# Editing an antibody against a Bacilli excisionase

The surface this antibody covered on a Bacilli excisionase ran from a tyrosine-bearing helix and its adjoining loop to a second helix lined with charged and hydrophobic side chains. The structures and reported effects on binding all came from computation, with no experiment behind them.

Target sequence, possibly a single domain: MKVILARTIELPQAWMAKDEAIVYFGYRLHKPLFQKLLKEFKEHKDYKDGYRLVTSNLPIINIQLFDKFLIWREKNKYKINK

Starting antibody Fv: VH: EVQLVESGGGLVKPGGSLKLSCAASGFTFSNYQMSWVRQTPEKRLEWVAMIEMDESNTYYPDSVKGRFTISRDNAKNTLYLQMSSLRSEDTAMYYCARNRFFGLLFYWGQGTLVTVSS VL: DIQMTQSPASQSASLGESVTITCLASQTISRKLAWYQQKPGKSPQLLIYAASLLADGVPSRFSGSGSGTKFSFKISSLQAEDFVSYYCQQMLTPPLTFGGGTKLEIK

Folding the sequences together gives this model.
Amino acid sequence: MKVILARTIELPQAWMAKDEAIVYFGYRLHKPLFQKLLKEFKEHKDYKDGYRLVTSNLPIINIQLFDKFLIWREKNKYKINK
Amino acid sequence: EVQLVESGGGLVKPGGSLKLSCAASGFTFSNYQMSWVRQTPEKRLEWVAMIEMDESNTYYPDSVKGRFTISRDNAKNTLYLQMSSLRSEDTAMYYCARNRFFGLLFYWGQGTLVTVSS
Amino acid sequence: DIQMTQSPASQSASLGESVTITCLASQTISRKLAWYQQKPGKSPQLLIYAASLLADGVPSRFSGSGSGTKFSFKISSLQAEDFVSYYCQQMLTPPLTFGGGTKLEIK
């Protein structure tokens, strides 16, 4: 019988894997909304450093930066999209 | 700024019914999960209901399941708690809360008092 | 259901001292724990989320630590306004459950 050792990736306390973040921020049943918010977050000049790829298959999100982004977004919801 | 204002509390006899309301302002109401939390006279905090951003899913502890119904009207920015078959142990201050994250209760109203006694 | 056992139920301390409050979860909740402060006559206010992250505007004398089942909340250099009640809450899954609370009293 062959034993395969799996590599353990330890995330900093301020960071969370994307799939855990969906549940943690309360978007499990609202995934299209989360994807929209995440796209805006990744493209935001002030908050984009809160998204990283640890590997090609492990996107991580800074909890505090995403929270601040959501606060910023609430304050700036009146900006013209046109 | 976020404001949550509860109303509808009062004195009711055991077995009675009461409907609480929470008027929300200062945020896009339909983007947030909402909860009701109560604080007993002994100062214990007990979560009693949560509703998704729409009315698709609701959550209750066993202590109130089947007796309490959480609902929302996103057009009116209002959260509701319909309480029925009230018992003396339901006596508490009832708080409306906006979830910040799943399960995280960041903004709380001032509360409305429900007293269930003979 | 996940039971949260908070201790002590009350604690006396003097200004400038440090205190530590503990919460034990009946099963692992990872880092999904919040700490709330409640002043008399007011609703609870969030201090700490994700076990260790300070909410905006919370002084750095407040800190939290732990993961899994055992969590600690510490106040360093106690100020007069800190002698109020504190609650932990698990954020993992409904039913959302709170610790029994700790009343901090000035000695």

Numbering is sequential along each chain. Antibody residues are labelled heavy or light, and all others belong to the target. The starting antibody served as the current lead until a mutant outranked it.

## Mutant 1: heavy G26L, T28I, D54K and light Y49I

In CDR-H1, heavy Gly26 grazed Glu74 and heavy Thr28 hydrogen-bonded to Lys77. Heavy Asp54 brushed His30, while light Tyr49, in the framework, rested on Ile63. The mutant ranked lower, with no dependable model of the complex to show which edit mattered.

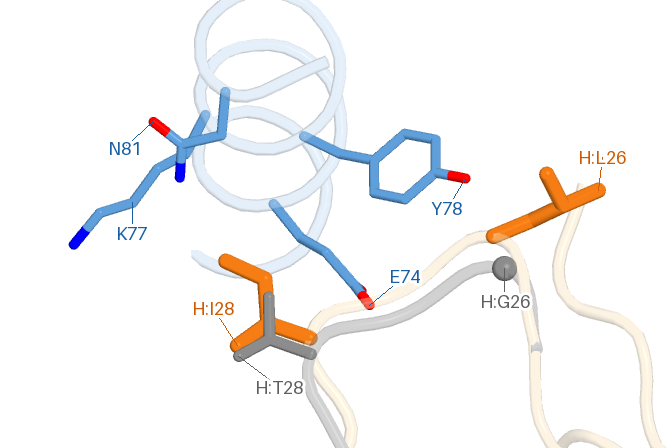
Heavy T28I and G26L near Glu74, Lys77 and Tyr78, with old side chains gray, new ones orange and target residues blue. Here and below, any dashes link polar atoms that lie close in one sampled model; the text counts only contacts that most of the models share.

## Mutant 2: heavy F101H, F102P and light K32R, Y49F

In CDR-H3, heavy Phe101 lay against Tyr24, Phe25 and Asp67, while heavy Phe102 touched Gly26 and shared a backbone hydrogen bond with Tyr24. Light Lys32 paired with Glu20 and leaned on Tyr24, and light Tyr49 met Ile63.

The predicted effect was negative, and the binding geometry uncertain. Disturbing three neighbors of Tyr24 at once may have been too much.

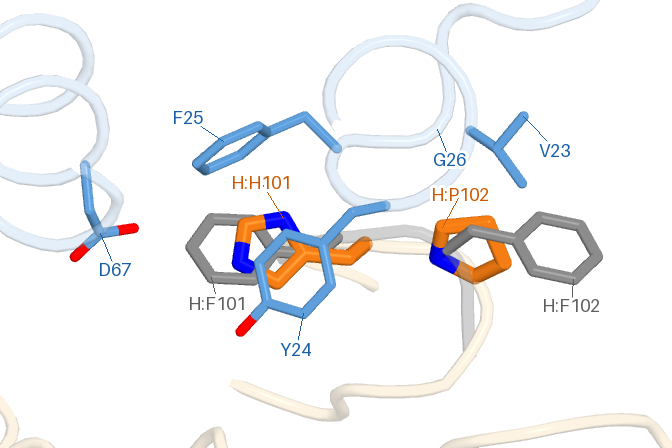
Heavy F101H and F102P beside Tyr24, Phe25, Gly26 and Asp67.

## Mutant 3: heavy F102V

This edit put a small, branched side chain where heavy Phe102 met Tyr24 and Gly26. It was predicted to be harmful, and no reliable pose emerged. Valine can still form backbone hydrogen bonds, so the missing ring or an altered loop shape may have been responsible.

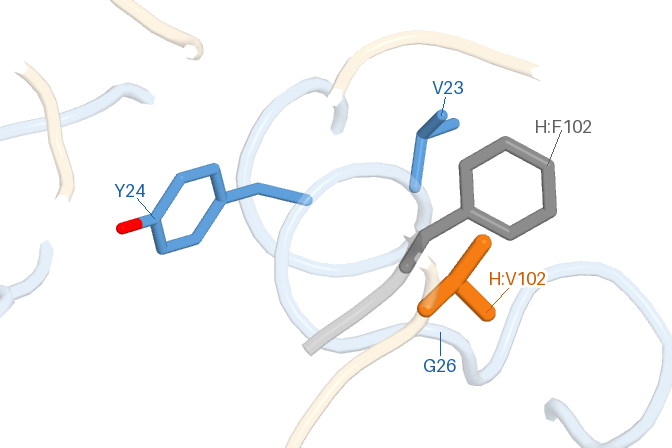
Heavy F102V beside Val23, Tyr24 and Gly26.

## Mutant 4: heavy F102P

Proline alone replaced heavy Phe102 and its contacts with Tyr24 and Gly26. The modelled interface deteriorated, leaving the antibody's placement unclear. Proline both removes the aromatic ring and constrains the backbone, and either could have unsettled CDR-H3.

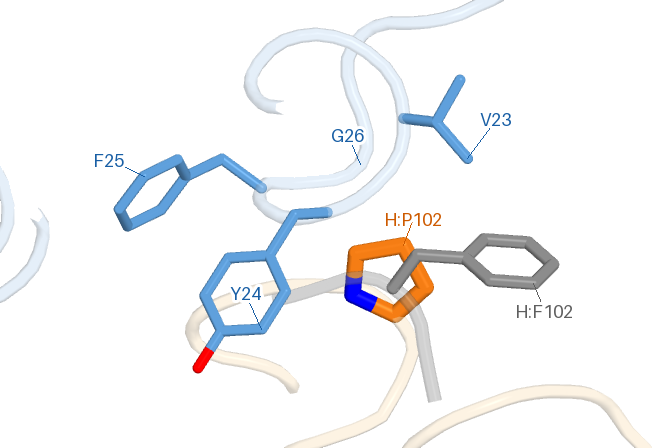
Heavy F102P next to Tyr24, Phe25 and Gly26.

## Mutant 5: heavy F27V, T28L and light S52A, L53N

Heavy Phe27 skimmed Glu74 and Lys77, and heavy Thr28 hydrogen-bonded to Lys77. In CDR-L2, light Ser52 hydrogen-bonded to Gln13, and light Leu53 covered Ala14, Ile63 and Gln64.

Together the edits were predicted to be harmless but no real gain, so the current lead stayed. Heavy Leu28 settled against Lys77 and Tyr78, and light Asn53 against Pro12 and Gln64. Heavy Val27 and light Ala52 made only glancing contacts, and light Tyr49 left Ile63. New packing may have offset the lost hydrogen bonds.

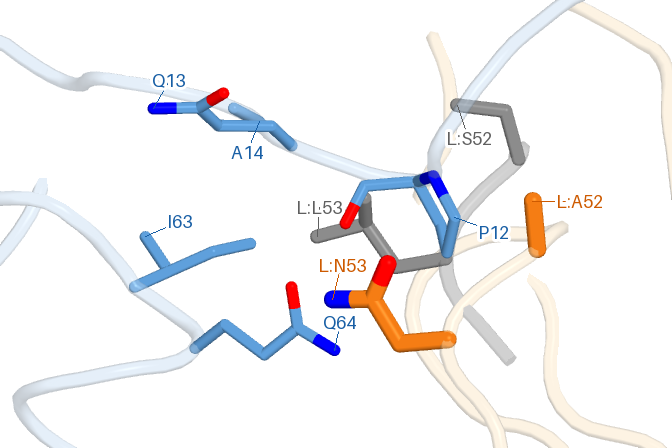
Light L53N and S52A near Pro12, Gln13, Ile63 and Gln64.

## Mutant 6: heavy Y32L, D54L, F101L and light D56V

Heavy Tyr32 pressed against Glu74 and hydrogen-bonded to it, and heavy Phe101 contacted Tyr24, Phe25 and Asp67. Heavy Asp54 sat at the fringe near His30, as did light Asp56 near Lys68 and Ile71.

This mutant ranked lower and could not be placed with confidence. Aliphatic side chains may have been poor substitutes for two rings and two charges, though no edit was isolated.

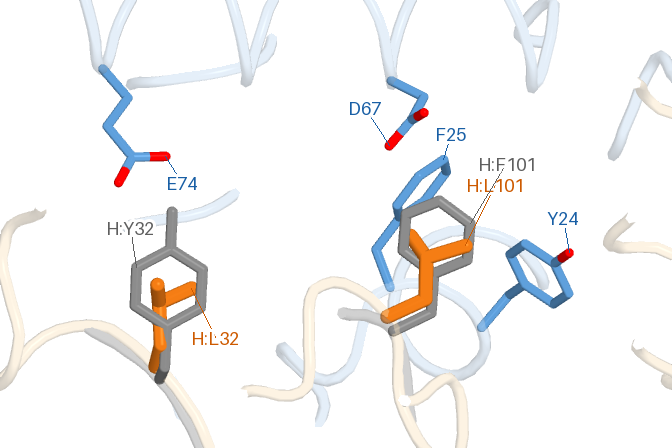
Heavy F101L and Y32L with Tyr24, Phe25, Asp67 and Glu74.

## Mutant 7: heavy F102R

A long, positive side chain replaced heavy Phe102 beside Tyr24 and Gly26. The predicted effect was negative, with no trustworthy pose. Arginine, valine and proline differ widely, so their shared result suggested that the phenylalanine ring itself was useful.

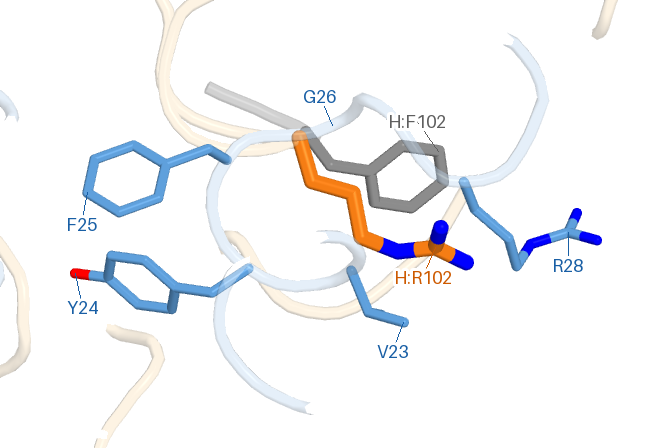
Heavy F102R near Tyr24, Gly26 and Arg28.

## Mutant 8: heavy M53F

Heavy Met53, in CDR-H2, nestled against Tyr27 and His30. With phenylalanine there, the mutant ranked about level with the current lead and was not kept.

The ring retained both contacts and added Gly26, but hydrogen bonds from heavy Tyr32 to Glu74 and heavy Glu52 to His30 disappeared. The gain and losses may have cancelled.

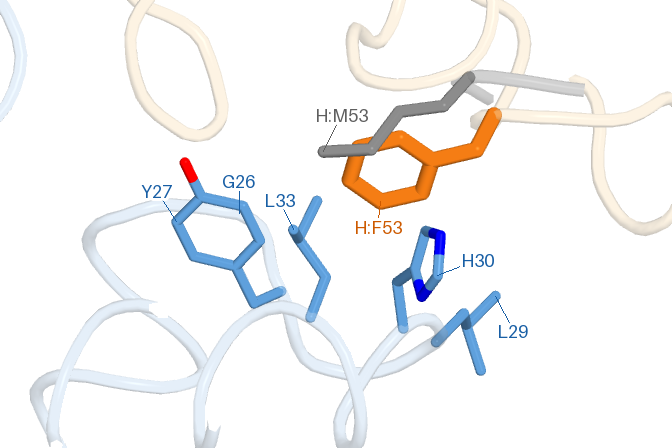
Heavy M53F beside Gly26, Tyr27 and His30.

## Mutant 9: heavy Y32E, F101W and light S52G, M91I

Heavy Tyr32 and light Ser52 hydrogen-bonded to Glu74 and Gln13, respectively. Heavy Phe101 sat against Tyr24, Phe25 and Asp67, and light Met91, in CDR-L3, also touched Tyr24.

The modelled interface deteriorated, and no convincing arrangement was found. A glutamate facing Glu74 could have been repelled, or tryptophan could have been too bulky, but the effects could not be separated.

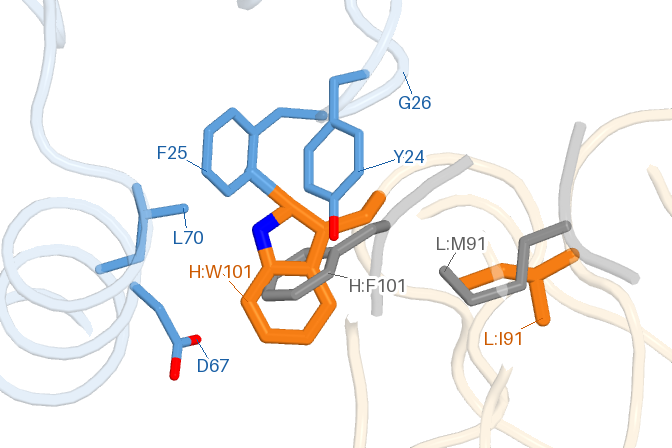
Heavy F101W and light M91I around Tyr24, Phe25 and Asp67.

## Mutant 10: heavy N31E, M53F and light K32R, L53F

Heavy Asn31 had no consistent partner, and heavy Met53 touched Tyr27 and His30. Light Lys32 engaged Glu20 and Tyr24, while light Leu53 covered Ala14, Ile63 and Gln64. The mutant ranked higher and became the current lead, carrying all four edits forward.

Heavy Glu31 formed salt bridges with Arg73 and Lys77 and lay against Leu33. Heavy Phe53 kept Tyr27 and His30, light Arg32 kept Tyr24 but not Glu20, and light Phe53 grazed Gln64. Heavy Glu52 lost its hydrogen bond to His30, and heavy Phe102 lost its backbone bond and close packing. Placing an acid beside two basic residues was a plausible source of the gain, although N31E was never tested alone.

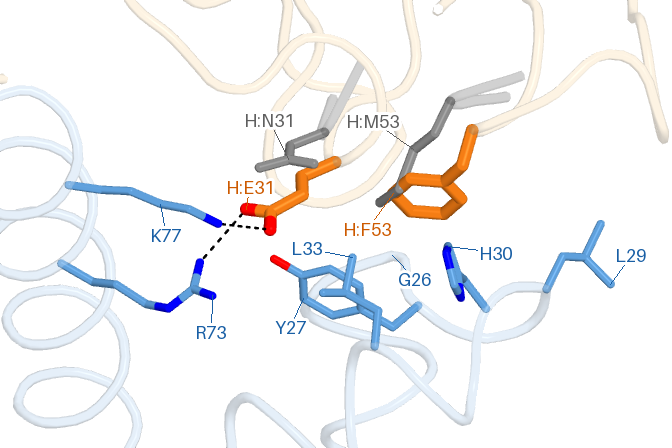
Heavy M53F and N31E with Tyr27, His30, Leu33, Arg73 and Lys77.

## Mutant 11: heavy E31R, N99Q, F101Y and light R32Y

Heavy Glu31 bridged Arg73 and Lys77 beside Leu33, while heavy Asn99 had no regular contact. Heavy Phe101 met Tyr24, Phe25 and Asp67, and light Arg32 leaned on Tyr24.

The predicted effect was strongly negative, and the pose was unresolved. Turning heavy Glu31 into arginine probably replaced attraction with repulsion, though the other edits may have contributed.

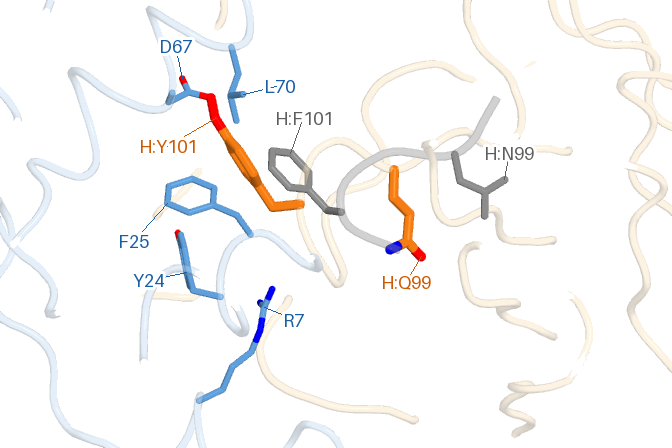
Heavy F101Y and N99Q near Tyr24, Phe25 and Asp67.

## Mutant 12: heavy F101Y

This edit added one hydroxyl to heavy Phe101, the ring against Tyr24, Phe25 and Asp67. The modelled interface improved, and the mutant became the current lead.

Heavy Tyr101 stayed on Phe25 and hydrogen-bonded to Asp67, while light Asp56 gained a salt bridge to Lys75. Tyrosine seemed to suit a site offering both an aromatic neighbor and a carboxylate. The previous mutant's decline therefore probably involved its other edits.

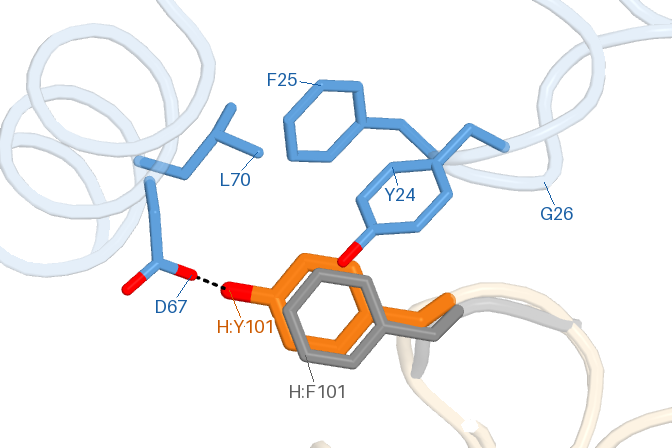
Heavy F101Y beside Tyr24, Phe25 and Asp67.

## Mutant 13: heavy F106Y

Heavy Phe106, late in CDR-H3, had no lasting contact with the target. Tyrosine there was predicted to be helpful and joined the current lead. It only brushed Ile71, too little to explain the gain.

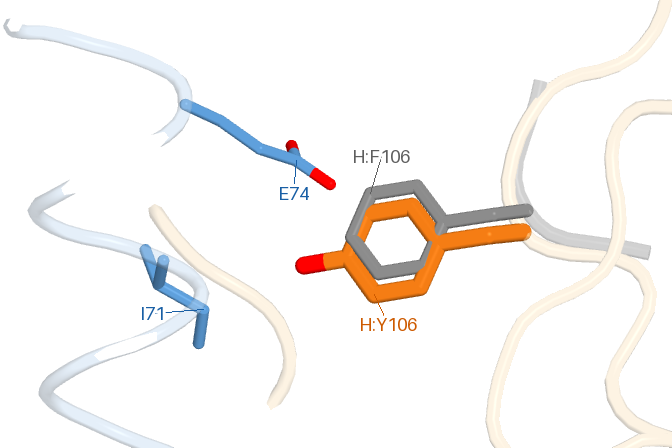
Heavy F106Y near Ile71 and Glu74.

## Mutant 14: heavy F102P

In the current lead, heavy Phe102 only skimmed Phe25 and Gly26. With proline in its place, the mutant ranked far lower.

Heavy Pro102 packed against Gly26, but light Phe53 lost a contact with Pro12. Since the backbone bond to Tyr24 was already gone, the phenylalanine may have mattered for shaping the loop and seating the antibody.

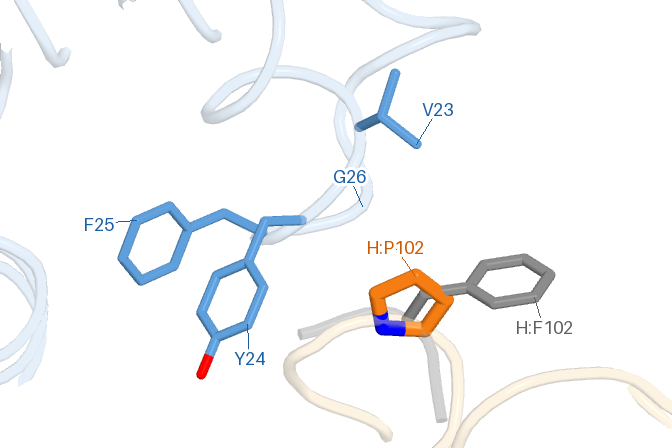
Heavy F102P beside Tyr24, Phe25 and Gly26.

## Mutant 15: heavy N57W

Heavy Asn57, in CDR-H2, rested on Leu29. Tryptophan was predicted to be very harmful, and yielded no credible pose. Although leucine is a hydrophobic partner, there may have been no room for so large a ring.

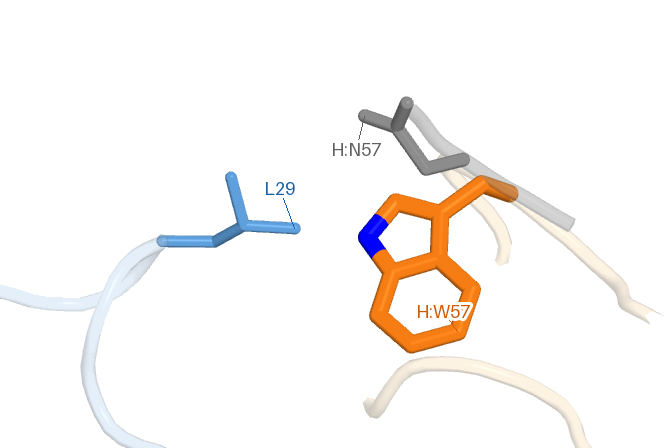
Heavy N57W next to Leu29.

## What this target wants

Mutant 13 was the best design, combining heavy N31E, M53F, F101Y and F106Y with light K32R and L53F. It ranked far higher than the start, though its predicted interface carried only moderate confidence.

Final sequence: VH: EVQLVESGGGLVKPGGSLKLSCAASGFTFSEYQMSWVRQTPEKRLEWVAMIEFDESNTYYPDSVKGRFTISRDNAKNTLYLQMSSLRSEDTAMYYCARNRYFGLLYYWGQGTLVTVSS VL: DIQMTQSPASQSASLGESVTITCLASQTISRRLAWYQQKPGKSPQLLIYAASFLADGVPSRFSGSGSGTKFSFKISSLQAEDFVSYYCQQMLTPPLTFGGGTKLEIK

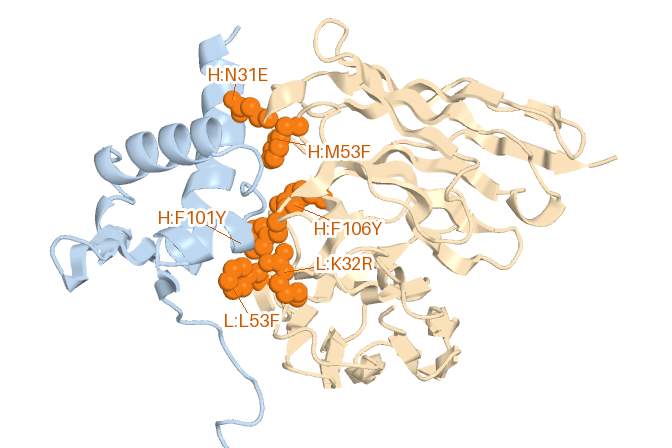
The final complex, with the target pale blue, the antibody pale orange and side chains that differ from the start as orange spheres.

The predictions favored matching the charged helix with opposite charges: heavy Glu31 for Arg73 and Lys77, heavy Arg98 for Glu74, heavy Arg100 for Asp67, and light Asp56 for Lys75. Around Tyr24, Phe25 and Asp67, they favored a ring that could also hydrogen-bond, heavy Tyr101, flanked in the model by light Arg32 and light Tyr49. Tyrosine was also preferred at heavy 106, for unclear reasons.

On the loop containing Tyr27 and His30, either methionine or phenylalanine served at heavy 53, while Leu29 was better met by asparagine than tryptophan at heavy 57. The predictions argued against that added bulk, against replacing heavy Phe102 even when its contacts looked sparse, and, less certainly, against a positive charge at heavy 31.